# Design review: a minibinder for a bacterial methyltransferase type 11 domain-containing protein

The starting design was an 85-residue helical minibinder that the modelling could not place reliably on its target, a bacterial methyltransferase type 11 domain-containing protein. All structures and binding effects described here were computed, not measured.

Target: MNAETTWVDAGCGNNIMVEGFGGKNKYAVGVDVETPEQTTAPFVKADLKKLPFEDNSADLVTLRFVVEHLPSISEDFADIVRVLKKGGEVVVLTTNLRCPFIFTARLIPFAIKNTLIQKLFKVSDDDVFKTYHQLNSPAQFQRGIDGLKLKQLIFISDLNSTRKPVFLLFLAWHILTMPKFLHSFRMNILGVYEKT

Starting design: MSERERRKKLAERMNERDDKFDKELLEEIKKTKSPSEAAKEIIIFFLSDMLTVRQKLSYQFGLIDEERYDKEIEDSKEDLKRDLQ

Predicted complex (target, then binder):
Amino acid sequence: MNAETTWVDAGCGNNIMVEGFGGKNKYAVGVDVETPEQTTAPFVKADLKKLPFEDNSADLVTLRFVVEHLPSISEDFADIVRVLKKGGEVVVLTTNLRCPFIFTARLIPFAIKNTLIQKLFKVSDDDVFKTYHQLNSPAQFQRGIDGLKLKQLIFISDLNSTRKPVFLLFLAWHILTMPKFLHSFRMNILGVYEKT
Amino acid sequence: MSERERRKKLAERMNERDDKFDKELLEEIKKTKSPSEAAKEIIIFFLSDMLTVRQKLSYQFGLIDEERYDKEIEDSKEDLKRDLQ
């Protein structure tokens, strides 16, 4: 990323992406419906359906673990497409429903799932949000989004637990999914779209 | 062979496996034809925790403590940021 790149981190939460990476670029801003408790990087409070940016103004929009919480991909992405320059890119990192851990977690009622997530991943109640999984599988990414062309789909293991039994389980899954034809069962999907 | 020597040999084997994981991830990202240079940098930054498998293995097997683990994770992220330019 260079100093001339205009970057919007949509659904930025505590704005950690822009704080950690945006110092090398002239125009980086985080966007979320909730104001972060503290941030020293540029931030705007806004709904993804109505971004406070001009048409064709952004080179890059990123969504990191956001799309699983969106009830309607077409509505939220319509405004993302509006703010992107032609040839601008959207990078999506999200959970993958083809992974058994993600699929089985979806079947558990929200109240029980919240408790399990807190115990397994050492996260608070406030960090567990309702999920809709409208863009969380290879098939959903391939179906596409109006105004965007899917350029790349990458499947990524997640080894980010500090709890030893969970780490070992995720490591075993990573080893099992090392053959290329099994990559689509990995825990996360990273997709790249380009505005046409 | 002393216990210190056994731990050193184990760490060396873990480092070799960790290098393979990192290289595979980086090669998949580099093969991406679609992302602009900016998107590639963001993709690598998104994946920075996954590129630190060696440190996670070392911590889980008791070769480094939590304080050293946290430092090595931060050092790896800084190294990745420098490599991205």
């Amino acid at each position: 990323m260079n100093a001339e790149t205009t970057w919007v981190d949509a659904g930025c939460g505590n704005n950690i992406m822009v704080e950690g990476f945006g110092g090398k670029n002239k125009y980086a801003v985080g966007v979320d419906v909730e104001t972060p408790e503290q941030t020293t990087a540029p931030f705007v409070k806004a709904d993804l359906k109505k971004l406070p940016f001009e048409d064709n103004s952004a080179d890059l929009v990123t969504l990191r673990f956001v799309v699983e919480h969106l009830p309607s991909i077409s509505e939220d992405f319509a405004d993302i497409v509006r703010v992107l320059k032609k040839g601008g890119e959207v990078v999506v990192l999200t959970t993958n429903l083809r992974c058994p851990f993600i699929f089985t977690a979806r079947l558990i009622p929200f109240a029980i799932k919240n408790t399990l997530i807190q115990k397994l991943f050492k996260v608070s109640d406030d960090d567990v949000f309702k999920t809709y999984h409208q863009l969380n599988s290879p098939a959903q990414f391939q179906r596409g989004i109006d105004g965007l062309k899917l350029k790349q789909l990458i499947f990524i293991s997640d080894l980010n637990s500090t709890r030893k039994p969970v780490f070992l389980l995720f490591l075993a899954w990573h080893i099992l999914t090392m053959p290329k034809f099994l990559h689509s069962f990995r825990m996360n999907i990273l997709g790249v779209y380009e505005k046409t | 062979m002393s216990e210190r020597e056994r731990r050193k040999k184990l760490a060396e084997r873990m480092n070799e496996r960790d290098d393979k994981f990192d290289k595979e991830l980086l090669e998949e990202i580099k093969k991406t034809k679609s992302p602009s240079e900016a998107a590639k940098e963001i993709i690598i930054f998104f994946l920075s925790d996954m590129l630190t498998v060696r440190q996670k293995l070392s911590y889980q097997f008791g070769l480094i403590d939590e304080e050293r683990y946290d430092k090595e994770i931060e050092d790896s992220k800084e190294d990745l940021k420098r490599d991205l330019q």

## I43P + F45M

The I43P + F45M variant showed reduced predicted binding. Both mutations lay in the binder's second helix, which proline may have disrupted. Neither design docked convincingly, so contacts offered no explanation.

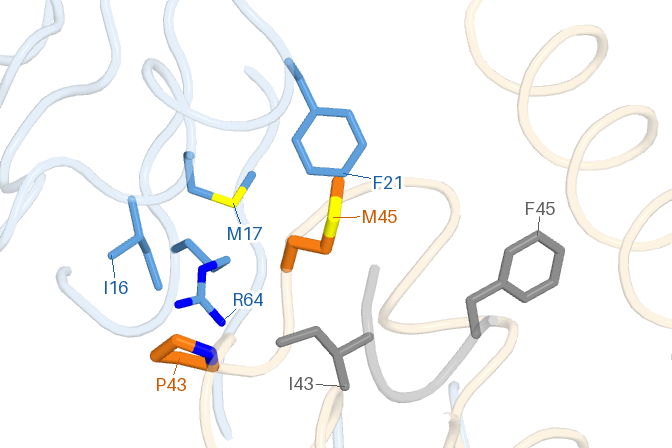
I43P + F45M near target Met17, Phe21 and Arg64, with the old binder laid onto the new pose (old side chains gray, new ones orange, target residues blue). The close-ups each come from a single predicted structure, whose polar contacts are dashed; a bond that most other predictions lack is treated as absent in the text.

## E37A + A38Y

For E37A + A38Y, expected binding was on par with the start. Removing a charge and adding a ring early in the second helix left the placement uncertain.

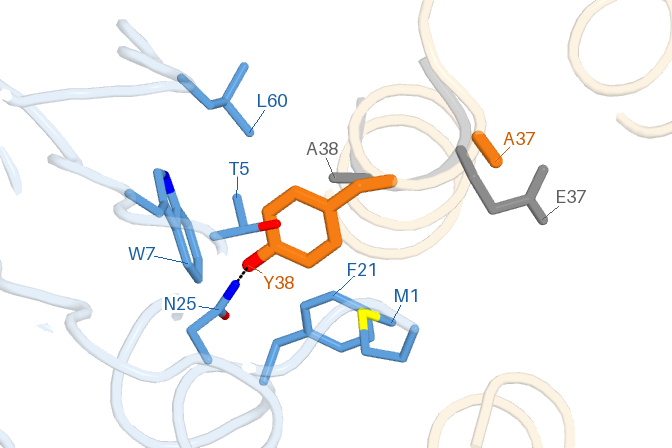
E37A + A38Y near target Met1, Trp7 and Phe21.

## P35N + F46L + L47R

Predicted binding under P35N + F46L + L47R was impaired. The mutations altered a loop, and shrank one hydrophobic side chain and charged another in the second helix. No dependable pose emerged to explain the decline.

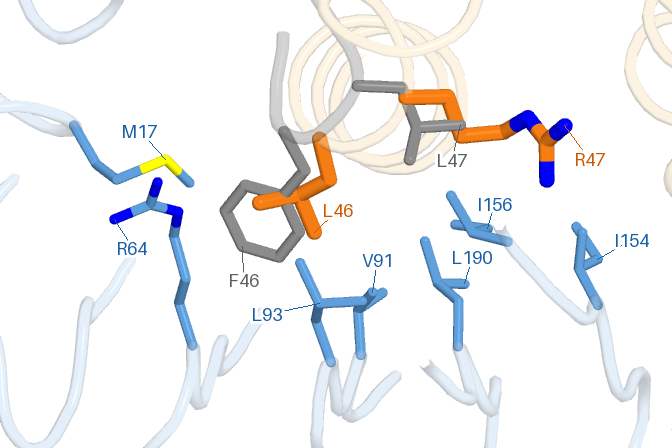
F46L + L47R near target Arg64, Leu93 and Leu190.

## E41D + Q85V

After E41D + Q85V, the binder was predicted to bind as before. A shorter acid in the second helix and a nonpolar C-terminal residue did not settle its position, and the starting design was kept.

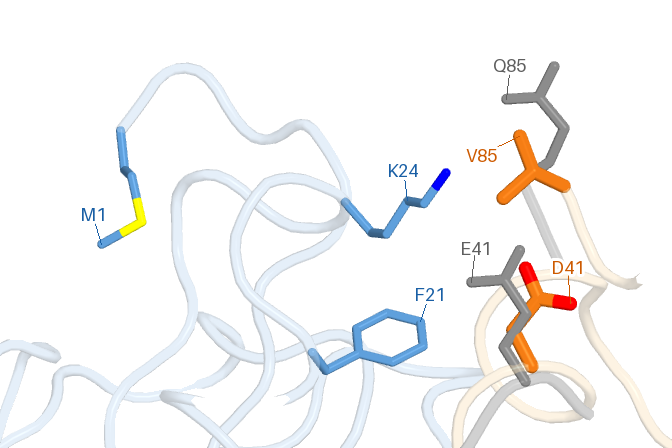
E41D + Q85V near target Met1, Phe21 and Lys24.

## P35L + V53F + Q60H

With P35L + V53F + Q60H, the modelled complex strengthened and took on a defined pose. The binder's loop residue Leu35 met target Val192, while Phe53, in its second helix, rested against target Leu159 and Leu171. Binder His60 hydrogen-bonded to the backbone of target Ser161, contacted Thr162 and Phe167, and bonded through its own backbone to Lys164.

Larger nonpolar side chains plausibly suited these hydrophobic patches, though no mutation could be credited alone. All three were carried forward.

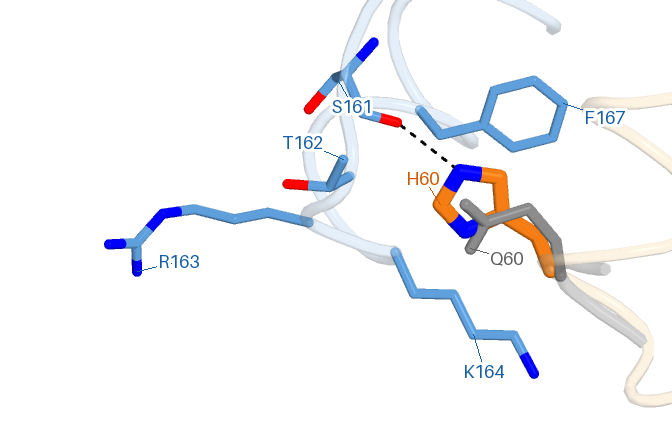
Q60H near target Ser161, Thr162, Lys164 and Phe167.

## F46L + D49E + H60Y

Relative to the best design so far, F46L + D49E + H60Y made a poorer predicted binder, with no reliable pose. Binder Phe46 had nestled among target Met17, Thr62, Arg64 and Leu93, and Asp49 had formed a salt bridge with Arg64. Reshaping either, or enlarging binder His60, may have spoiled the fit.

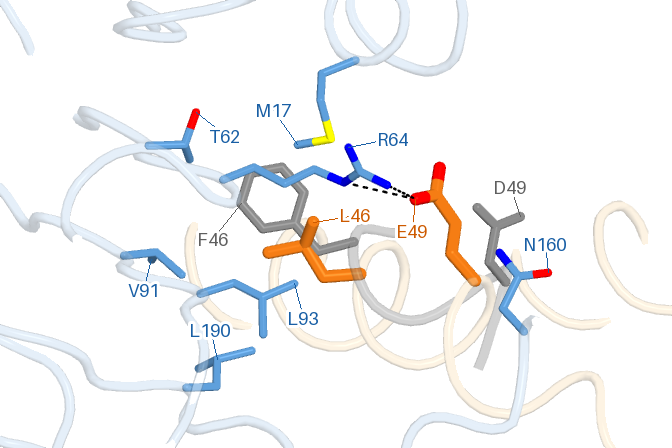
F46L + D49E near target Met17, Arg64 and Leu93.

## A39G + F45Y

The A39G + F45Y variant showed sharply reduced predicted binding and lost its defined placement. Binder Ala39 had only grazed target Glu89 and Val91, while Phe45 had covered target Met17, Gly20 and Phe21. Glycine may have loosened the helix, or tyrosine's hydroxyl may have clashed with that nonpolar patch.

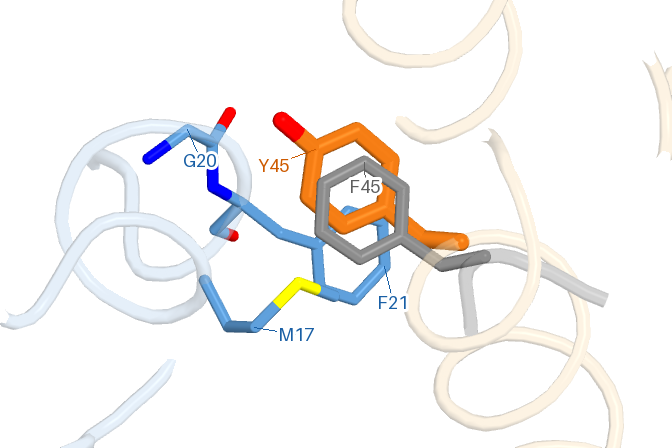
F45Y near target Met17, Gly20 and Phe21.

## F21V + E37F

For F21V + E37F, expected binding was weaker than that of the best design so far. In the binder's first helix, Phe21 had leaned on target Met178, which valine scarcely reached. Position 37 merely brushed target Met1 either way. Binder Glu41 also lost its salt bridge to target Lys24, and new contacts elsewhere apparently failed to compensate.

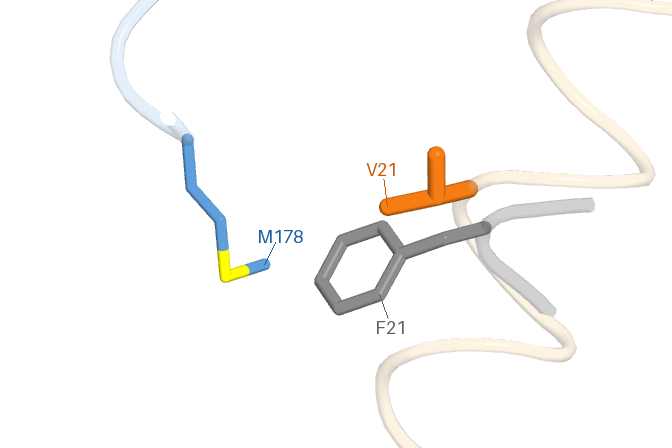
F21V near target Met178.

## F45M + F53M

Predicted binding under F45M + F53M was preserved. Binder Met53 kept the ring's contacts with target Leu159 and Leu171, whereas Met45 retained only target Phe21. Hydrophobic bulk seemed sufficient without aromaticity, but the pair was not adopted.

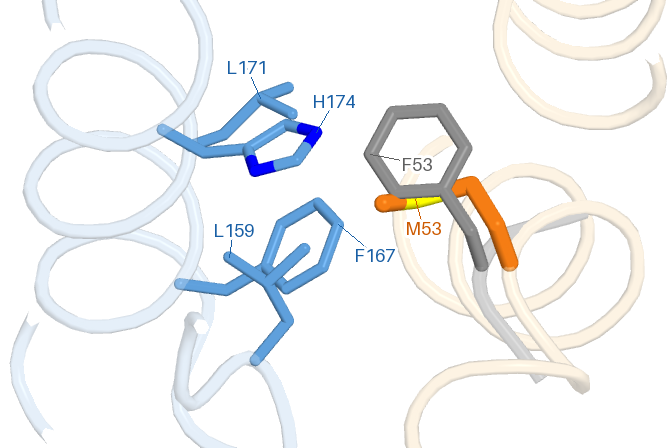
F53M near target Leu159 and Leu171.

## S34E + L47E + F53Y

After S34E + L47E + F53Y, the binder was predicted to bind more loosely, and its placement became uncertain. Binder Ser34 had made a backbone hydrogen bond to target Lys151, and Leu47 had lain against target Ile156 and Leu190. Putting a charge there, or a hydroxyl beside target Leu159 and Leu171, probably carried a burial cost.

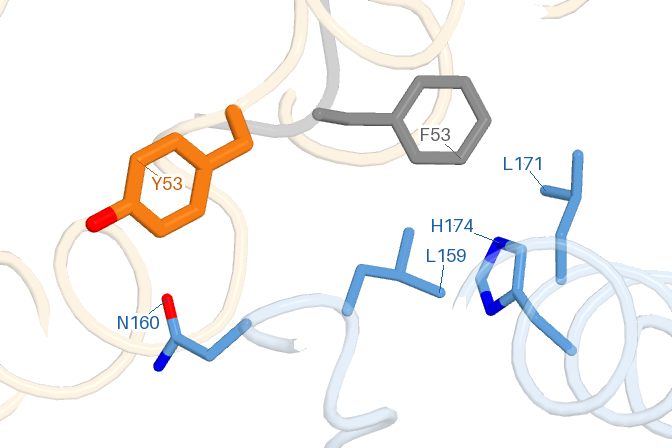
F53Y near target Leu159 and Leu171.

## M14L + T32N

With M14L + T32N, the modelled complex strengthened greatly. Binder Met14 had lacked a consistent partner, but leucine reached target Ile175. In the binder's loop, Asn32 hydrogen-bonded to target Gln152, which threonine had simply touched.

The first helix also gained a hydrogen bond from Asp18 to target His174, and contacts with target Met178 and Ile154. Better seating of this helix may explain the gain. Both mutations were kept.

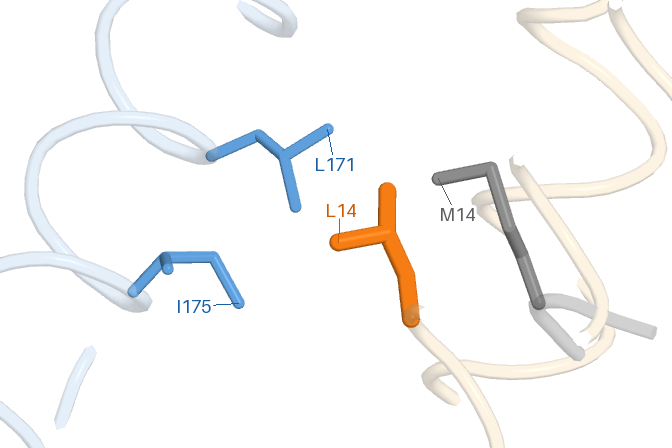
M14L near target Leu171 and Ile175.

## D18N

Relative to the best design so far, D18N made a better predicted binder and was retained. Asparagine kept the hydrogen bond to target His174 and added contact with Met178. A neutral amide probably suited this largely nonpolar surface better than a carboxylate.

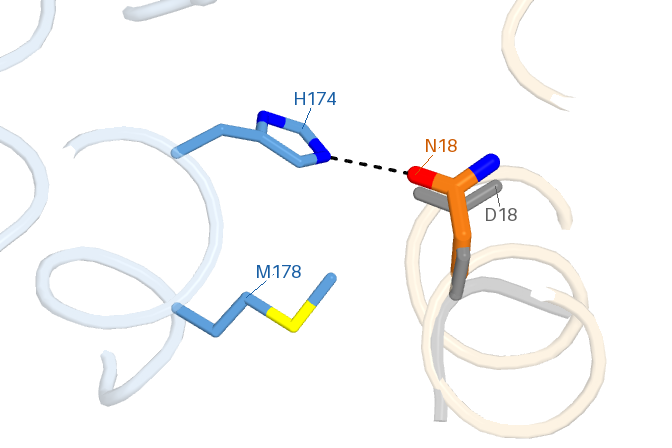
D18N near target His174 and Met178.

## I43A + F46M

The I43A + F46M variant showed improved predicted binding. Binder Ala43 gave up isoleucine's contacts with target Val91 and Val192 but kept Leu190. Binder Met46 retained phenylalanine's partners and added target Val91, while the first helix gained contacts with target Ile154. A smaller side chain beside a flexible one may have fitted the target's strands better. The pair was carried forward.

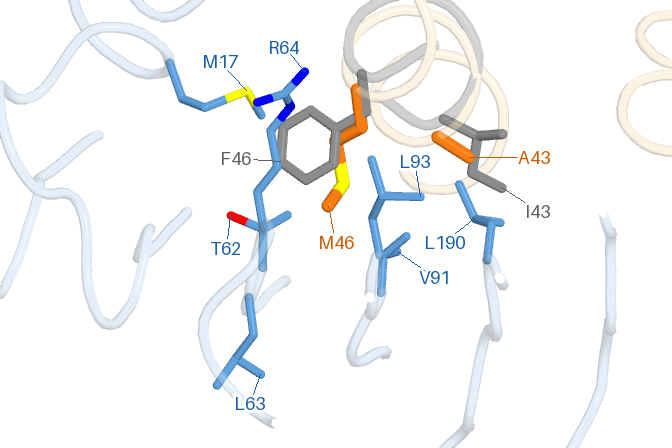
I43A + F46M near target Arg64, Val91, Leu93 and Leu190.

## S36V

For S36V, expected binding was far weaker than that of the best design so far, and the pose was no longer trustworthy. The binder's loop residue Ser36 had hydrogen-bonded to target Glu89 through both backbone and side chain. Valine lacks the hydroxyl, so this single mutation likely removed a polar anchor.

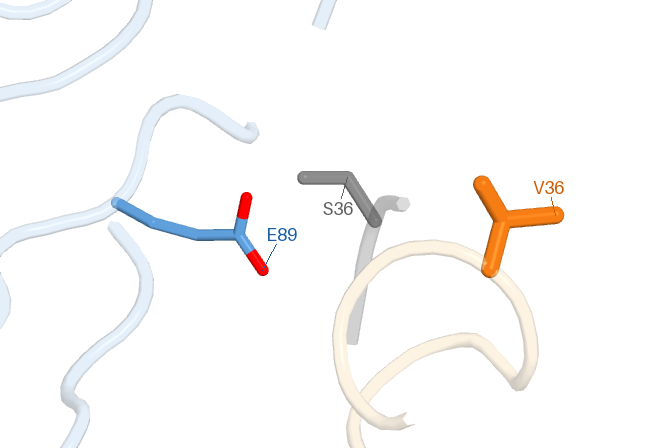
S36V near target Glu89, with the variant laid onto the earlier design's pose.

## F45V

Predicted binding under F45V was preserved. Valine lost the ring's contacts with target Met17 and Gly20 but still met target Phe21, which binder Leu80 now also reached. The ring appeared dispensable, although without a gain Phe45 stayed.

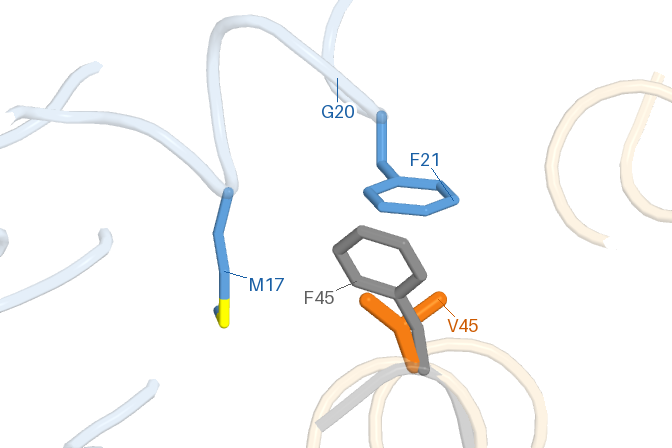
F45V near target Met17, Gly20 and Phe21.

## E28N + F45M + L47V

After E28N + F45M + L47V, the binder was predicted to bind more loosely. Binder Asn28 lost glutamate's contact with target Ile154 and only skimmed Gln152. Binder Val47 traded target Leu93 and Leu190 for Ile156, and Met45 let go of target Gly20. Since Met45 had been tolerated alongside F53M, the shortening at 28 or 47 seemed the likelier cause.

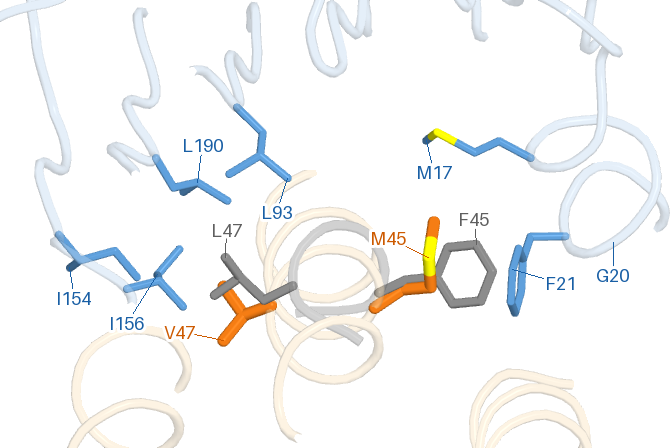
F45M + L47V near target Met17, Phe21, Leu93, Ile156 and Leu190.

## The resulting design

The best design overall carried M14L + D18N + T32N + P35L + I43A + F46M + V53F + Q60H. It had a confidently modelled interface and far better predicted binding than the start.

Final design: MSERERRKKLAERLNERNDKFDKELLEEIKKNKSLSEAAKEIAIFMLSDMLTFRQKLSYHFGLIDEERYDKEIEDSKEDLKRDLQ

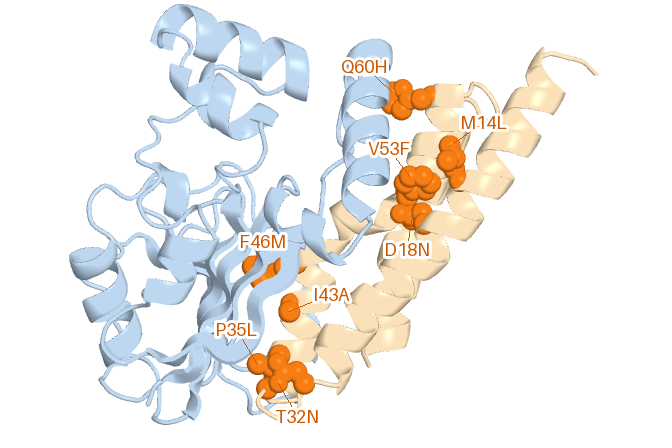
The whole final complex, with the target pale blue, the binder pale orange and side chains that differ from the start as orange spheres.

## What this target wants

The predictions favored a hydrophobic second helix, with binder Ile42, Met46, Leu47 and Met50 covering the target's strands and Phe53 and Leu57 meeting target Leu171. Position 43 could be small, 45 accepted phenylalanine, methionine or valine, and 53 accepted phenylalanine or methionine. In the first helix, they favored a large side chain at 21 and a neutral amide at 18, beside target His174 and Met178. Leu14 and Leu35 each arrived in a successful combination.

Polar contacts framed this core: binder Ser36 with target Glu89, Asn32 with Gln152, Glu41 with Lys24, Asp49 with Arg64, and His60 with the Ser161 backbone.

The clearest thing to avoid was losing the hydroxyl at binder position 36. Proline or glycine in the second helix, leucine at 46, a charged or shorter residue at 47, and tyrosine at 45, 53 or 60 also accompanied weaker predicted binding, though none was tested alone.